Side-chain swaps in a minibinder against YbgC

An arginine on a loop, two residues beyond a proline, marked the site on the acyl-CoA thioester hydrolase YbgC from Pseudomonadota where a 79-residue minibinder was modelled. Every structure and binding outcome described here came from prediction, and none was measured.

Target sequence: MTKLQNQPHNQSSNQPVYATQYRIYLEDSDAGGIVYHANHLKLFERCRRDWLRELGMTSYFYQAHSAEAASHVTHHSDSGKADIQFVVSQANIRYLRPILLDSEVTVVIEAADCKSASLQLEQRIYDSHQQLLSQAEISIVCVATSKDEKGQTQVRPTRLPKAFVQLLQLAR

Starting binder sequence: MKFTLEEKKKILVDLALSMEGWEELYKWAAEGSESGVVEVAARFEIESGIDAPITDEEFEELQELFKQKYEEWEAEHNQ

Predicted structure:
Amino acid sequence: MTKLQNQPHNQSSNQPVYATQYRIYLEDSDAGGIVYHANHLKLFERCRRDWLRELGMTSYFYQAHSAEAASHVTHHSDSGKADIQFVVSQANIRYLRPILLDSEVTVVIEAADCKSASLQLEQRIYDSHQQLLSQAEISIVCVATSKDEKGQTQVRPTRLPKAFVQLLQLAR
Amino acid sequence: MKFTLEEKKKILVDLALSMEGWEELYKWAAEGSESGVVEVAARFEIESGIDAPITDEEFEELQELFKQKYEEWEAEHNQ
């Protein structure tokens, strides 16, 4: 099993799913040296991408050139003909304390809940003193992207890939 | 809280009817796509916070239900 966290956040029964650290640079912040509120979403996304990379699941982000094999996109028999992407459907964010330029933060996936049609994540950002800076409840769905017979892109919702669900069940 | 398949059918149909573009959700089922059922189930999971697991067998039944709803709508409106 690939290590799912860079540093132990808590050694008790409340261990996070994944944690990693980022340094905050000028490009992340506004003129006052505080991370612009929309960029909290970028930090949460970087954490999710690093998590999926650790799990070996990067293929669900950038499959740029798939071709449809000549039939309709079908729900679970579409054998690798469609690009599968994870997409944020909803993010509920609480901004609790400012994130400062030149600081180092720990971004965490506290919980990951695979439901029938969505993935629900609880993510948090802590400073170097373990103060909670922001928190998000993030809902992720999957879409399948394919080309029709005329070459036009079609994007349709689909269930979470079974391989991903199985991997999360093993990592728990 | 557990839901029977009949309860899931009612919940998802009622939710679908509240959504913009609901006709397309049923049309996708008539085309053999799971996308309509998946979209409505995801909306329910996200908005309610209630996990209502849908087995593969239940997905197939919900697919058939959404297809039937499209055929009924089509017959009433002639597309």
């Amino acid at each position: 099993m690939t290590k799912l966290q860079n540093q132990p956040h808590n050694q008790s029964s409340n261990q996070p799913v994944y944690a990693t650290q980022y340094r905050i640079y000028l490009e992340d912040s506004d003129a006052g040296g505080i991370v612009y509120h929309a960029n909290h979403l970028k930090l949460f996304e970087r954490c999710r991408r690093d998590w999926l990379r650790e799990l070996g699941m990067t293929s669900y982000f950038y499959q740029a050139h798939s071709a449809e094999a000549a039939s309709h996109v079908t729900h679970h028999s579409d054998s690798g003909k469609a690009d599968i992407q994870f997409v944020v459907s909803q993010a509920n964010i609480r901004y609790l304390r400012p994130i400062l330029l030149d600081s180092e933060v720990t971004v965490v996936i506290e919980a990951a809940d695979c439901k029938s049609a969505s993935l629900q994540l609880e993510q948090r950002i802590y400073d170097s003193h373990q103060q909670l800076l922001s928190q998000a409840e993030i809902s992720i769905v999957c879409v399948a992207t394919s080309k029709d017979e005329k070459g036009q892109t079609q994007v349709r919702p689909t269930r979470l890939p079974k391989a991903f669900v199985q991997l999360l069940q093993l990592a728990r | 809280m557990k839901f029977t398949l009949e309860e899931k059918k009612k919940i998802l149909v009622d939710l679908a009817l509240s959504m913009e573009g609901w006709e397309e959700l049923y049309k996708w089922a008539a085309e053999g796509s799971e996308s309509g059922v998946v979209e409505v189930a995801a909306r329910f999971e996200i908005e309610s916070g209630i996990d209502a697991p849908i087995t593969d067998e239940e997905f197939e039944e919900l697919q058939e239900l959404f297809k039937q709803k499209y055929e009924e709508w089509e017959a009433e409106h002639n597309q």

That arginine was R159, part of the target stretch from R156 to R159. The binder's third helix lay against both this stretch and a target loop running from K115 to S118. Each variant was made from the parent sequence, meaning the best design up to that point, and compared with it.

The swap W28R, in the binder's second helix, was expected to give a much weaker binder. The tryptophan had rested against target R156 and P157, and with arginine no reliable complex was predicted. Losing a broad aromatic face and placing a positive charge beside R156 probably both hurt.

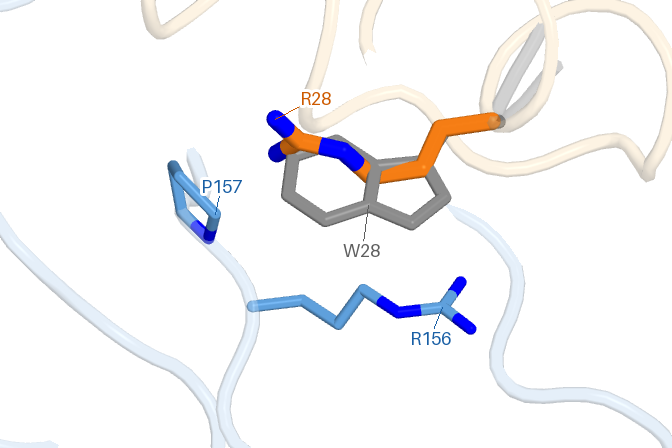
W28R is laid onto the parent's pose near target R156 and P157, with the old side chain gray, the new one orange and target residues blue. Only one of the repeated predictions is pictured each time, with dashes for its possible hydrogen bonds; a bond that most other predictions lack is treated as absent in the text.

With E60D, in the fourth helix, the variant was expected to be a stronger binder, and it became the parent sequence. Neither the glutamate nor the shorter aspartate touched the target consistently, so the contacts did not explain the gain.

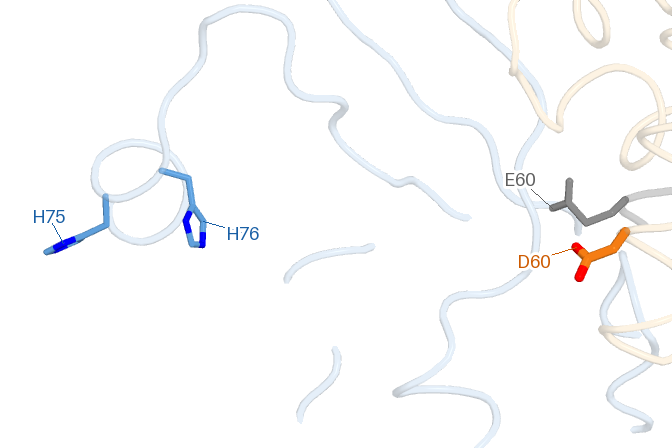
E60D is shown with target H75 and H76.

W28R, made in this new parent, was again expected to yield a much weaker binder. Without the tryptophan ring against target R156 and P157, the binder once more could not be placed with confidence.

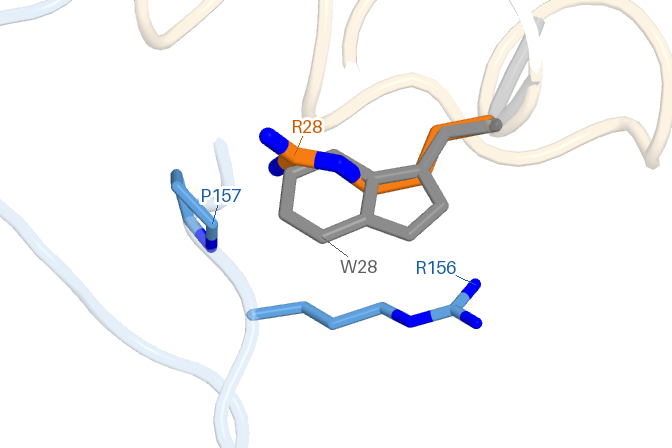
W28R is overlaid on the parent's pose beside target R156 and P157.

The third-helix variant I46Q was expected to be a weaker binder. Isoleucine had lain against target Q90, S118 and S139, whereas glutamine kept only S139 and added a hydrogen bond to S89. Although this patch was polar, a branched nonpolar side chain seemed to fit it better.

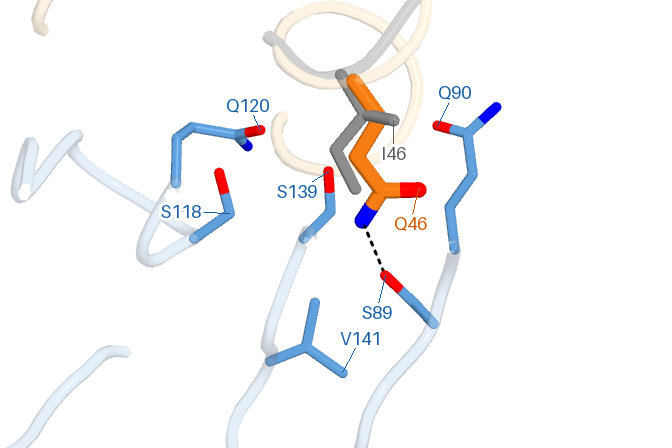
I46Q appears among target S89, Q90, S118 and S139.

A much weaker binder was expected from the neighbouring swap, E45Y. The glutamate had nestled against target K115, S116 and A117, hydrogen bonding to the backbone of S116, A117 and S118 and to the S118 side chain. Tyrosine left the binder's placement uncertain. A carboxylate can accept hydrogen bonds from several directions within a loop, which a bulky phenol presumably could not match.

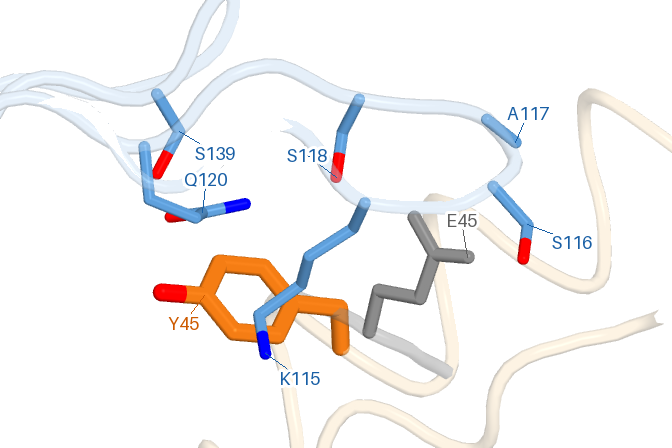
E45Y is laid onto the parent's pose at target K115 through S118.

E34D and E39A, made together in the third helix, were expected to produce a stronger binder, and both were carried forward. Aspartate kept the salt bridge to target R159 but gave up the glutamate's packing there and its hydrogen bonds to T158 and the R159 backbone. Alanine touched target P157, as E39 had. Removing a charge beside the proline ring may have helped, but this variant could not separate the two swaps.

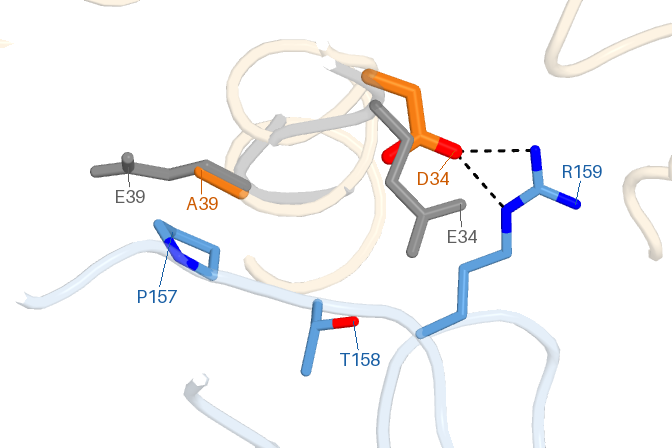
E34D and E39A are shown with target P157, T158 and R159.

The E45H variant was expected to be a much weaker binder. Histidine hydrogen bonded to target D113 and S118 and leaned on K115 and Q120, but the glutamate's bonds to the loop backbone were gone. Binder I54 also lost target S116, and binder I46 lost Q90. A new salt bridge from binder D51 to target K115 apparently could not compensate.

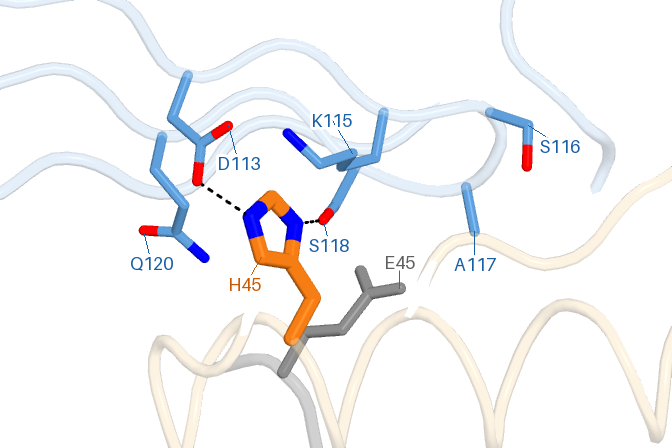
E45H appears with target D113, K115, S118 and Q120.

Combining A39E with A41L in the third helix was expected to make a weaker binder. The restored glutamate still met target P157, and leucine pressed against S116 and A117 where alanine had only grazed A117. Meanwhile binder W28 lost contact with P157, and binder F59 with S116. The added bulk may have shifted the helix, though either swap could have been responsible.

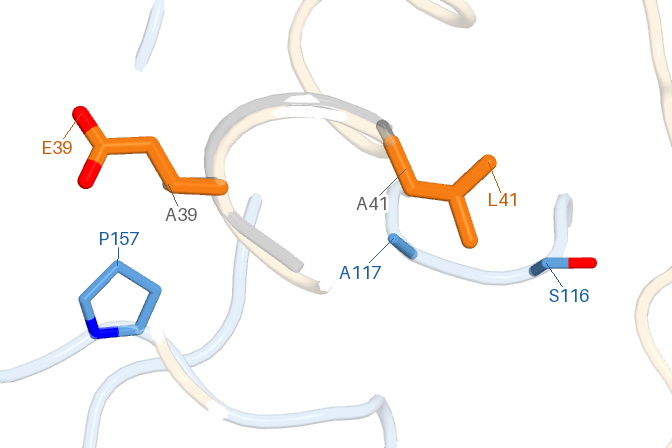
A41L and A39E are shown against target S116, A117 and P157.

With F59W, in the fourth helix, binding was expected to be about the same. Both rings lay against target S116 and R159, so the larger one seemed to add nothing, and phenylalanine stayed.

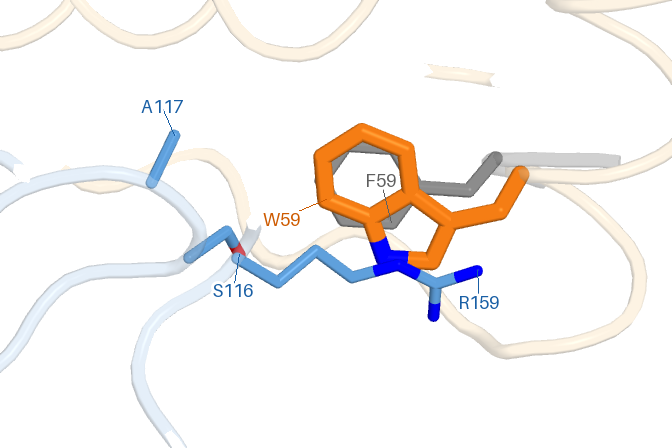
F59W is shown near target S116, A117 and R159.

F59D, at the same position, was expected to give a weaker binder. Aspartate traded the ring's packing for a salt bridge to target R159. Binder D51 picked up target K115 and S116, while binder I54 lost S116 and I46 lost Q90. Taken with F59W, this suggested that an aromatic surface served better here than a complementary charge.

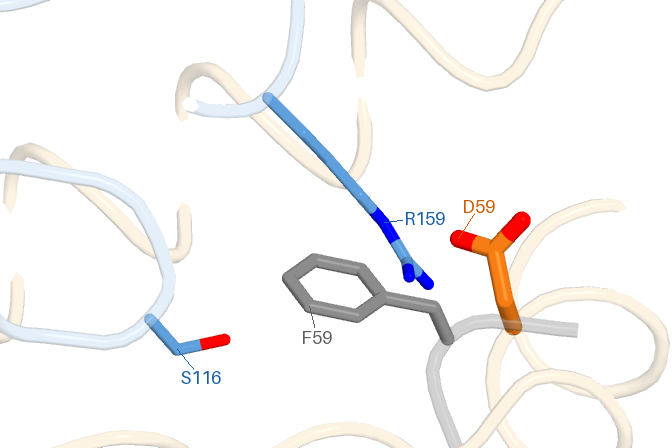
F59D appears beside target S116 and R159.

The variant pairing S35L in the third helix with P53L in the following loop was expected to be a much weaker binder. L35 touched target R156 and P157 but lacked serine's hydrogen bond to the P157 backbone. L53 made a backbone hydrogen bond to target S116, which proline had only brushed, and binder D51 engaged K115 and S116. Binder W28, I46 and I54 lost packing against R156, S118 and S116, respectively. Crowding at position 35 was plausible, but neither swap was tested alone.

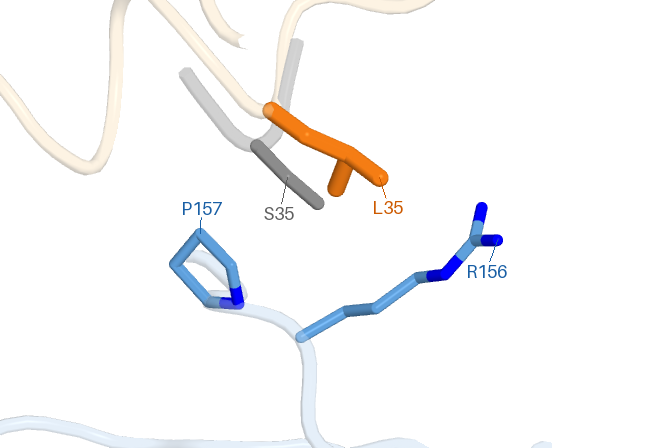
S35L is shown with target R156 and P157.

E45L together with the loop swap I54N was expected to make a much weaker binder. In the parent, both positions had hydrogen bonded to the target loop around S116, and the variant had no dependable binding mode. Leucine's inability to replace the carboxylate's bonds fitted the other results at position 45, although I54N may have contributed.

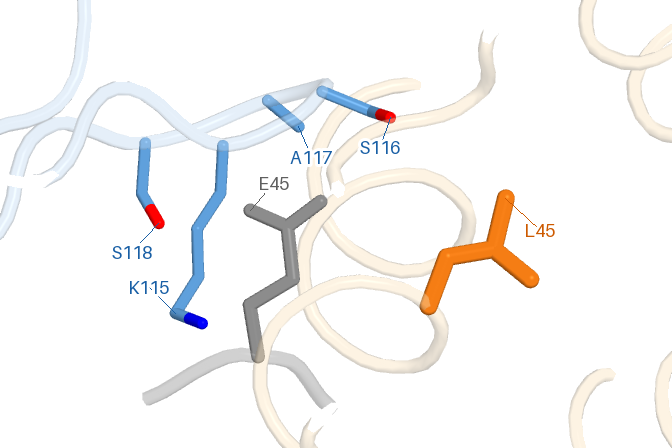
E45L is overlaid on the parent's pose at target K115 through S118.

The loop swap P53G was expected to give a stronger binder and joined the parent sequence. Glycine, which has the backbone NH that proline lacks, hydrogen bonded to target S116. Binder E45 and D51 also gained hydrogen bonds to S116, and D51 reached target K115, while binder E45, I46 and I54 lost some packing. Flexibility may have let the two loops settle together. Similar bonds had formed in the S35L and P53L variant, so they did not guarantee a gain.

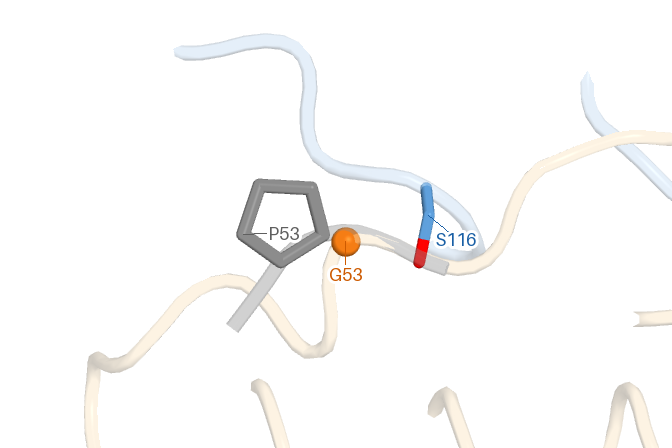
P53G appears next to target S116.

The reversal D34E was expected to leave binding essentially unchanged, and aspartate was kept. Glutamate retained the salt bridge to target R159 and recovered its packing there and its hydrogen bonds to T158 and the R159 backbone. Binder S35 and F59 gained packing, but binder D60 lost a salt bridge it had by then formed with R159. This hinted that E39A had driven the earlier paired gain, though the parent had since changed.

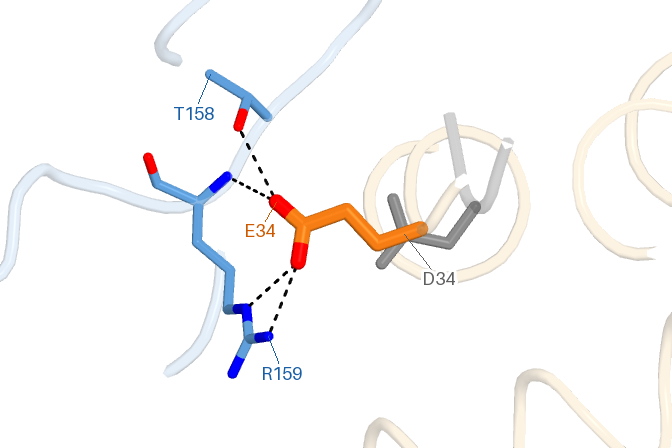
D34E is shown with target T158 and R159.

A binder of similar strength was expected from S35A, which was not carried forward. Alanine gave up the hydrogen bond to the target P157 backbone while resting against R156 and P157. Small size appeared to matter more here than the hydroxyl.

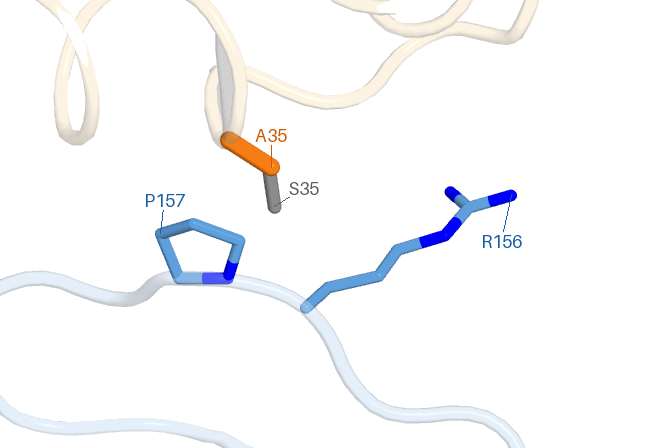
S35A appears beside target R156 and P157.

With A39Q and the loop swap D51I, the variant was expected to be a much weaker binder. Glutamine still touched target P157, and isoleucine still touched K115, but the aspartate's hydrogen bond to the S116 backbone disappeared. Binder I46 regained target S118. The missing bond, the larger residue at position 39, or both could have caused the drop.

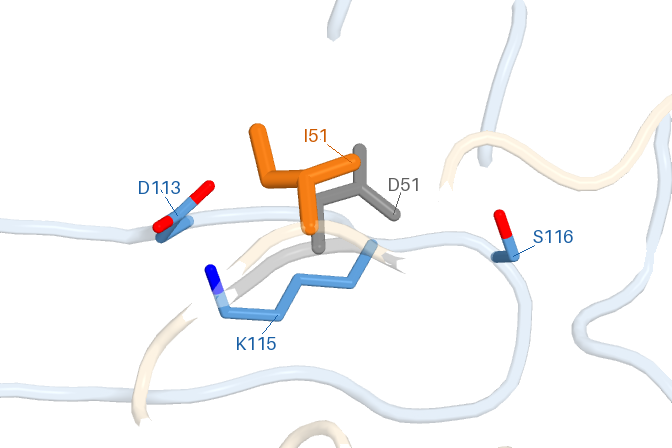
D51I is shown with target D113, K115 and S116.

The best design overall carried E34D, E39A, P53G and E60D. Its interface was predicted with confidence, and it was expected to be a much stronger binder than the start.

Final binder sequence: MKFTLEEKKKILVDLALSMEGWEELYKWAAEGSDSGVVAVAARFEIESGIDAGITDEEFDELQELFKQKYEEWEAEHNQ

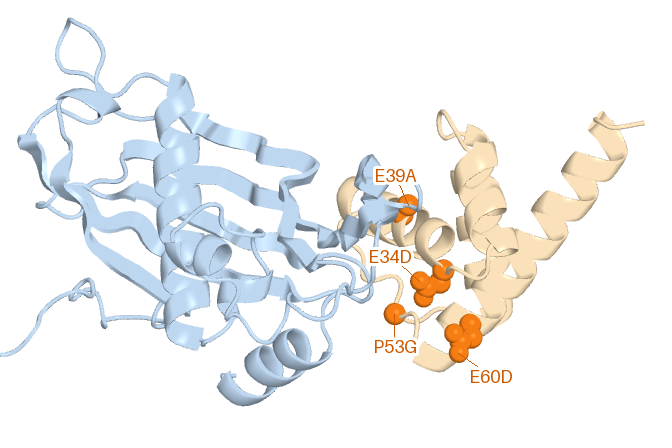
The whole final complex is shown with the target pale blue, the binder pale orange and side chains that differ from the start as orange spheres.

The predictions favored, above all, a binder with tryptophan at 28 against target R156 and P157, and glutamate at 45 bonded into the target loop from S116 to S118. They also favored isoleucine at binder position 46, an aromatic ring at 59, and glycine at 53 in a loop that met target S116 through its own backbone and D51. Either acid served at binder position 34 opposite target R159, as did serine or alanine at 35, while support for alanine at 39 came only from paired swaps. They argued against arginine at 28, replacing the carboxylate at 45, and trading nonpolar packing at 46 or 59 for a polar contact. Less certainly, they also disfavored larger side chains at 35, 39 and 41 and a nonpolar one at 51.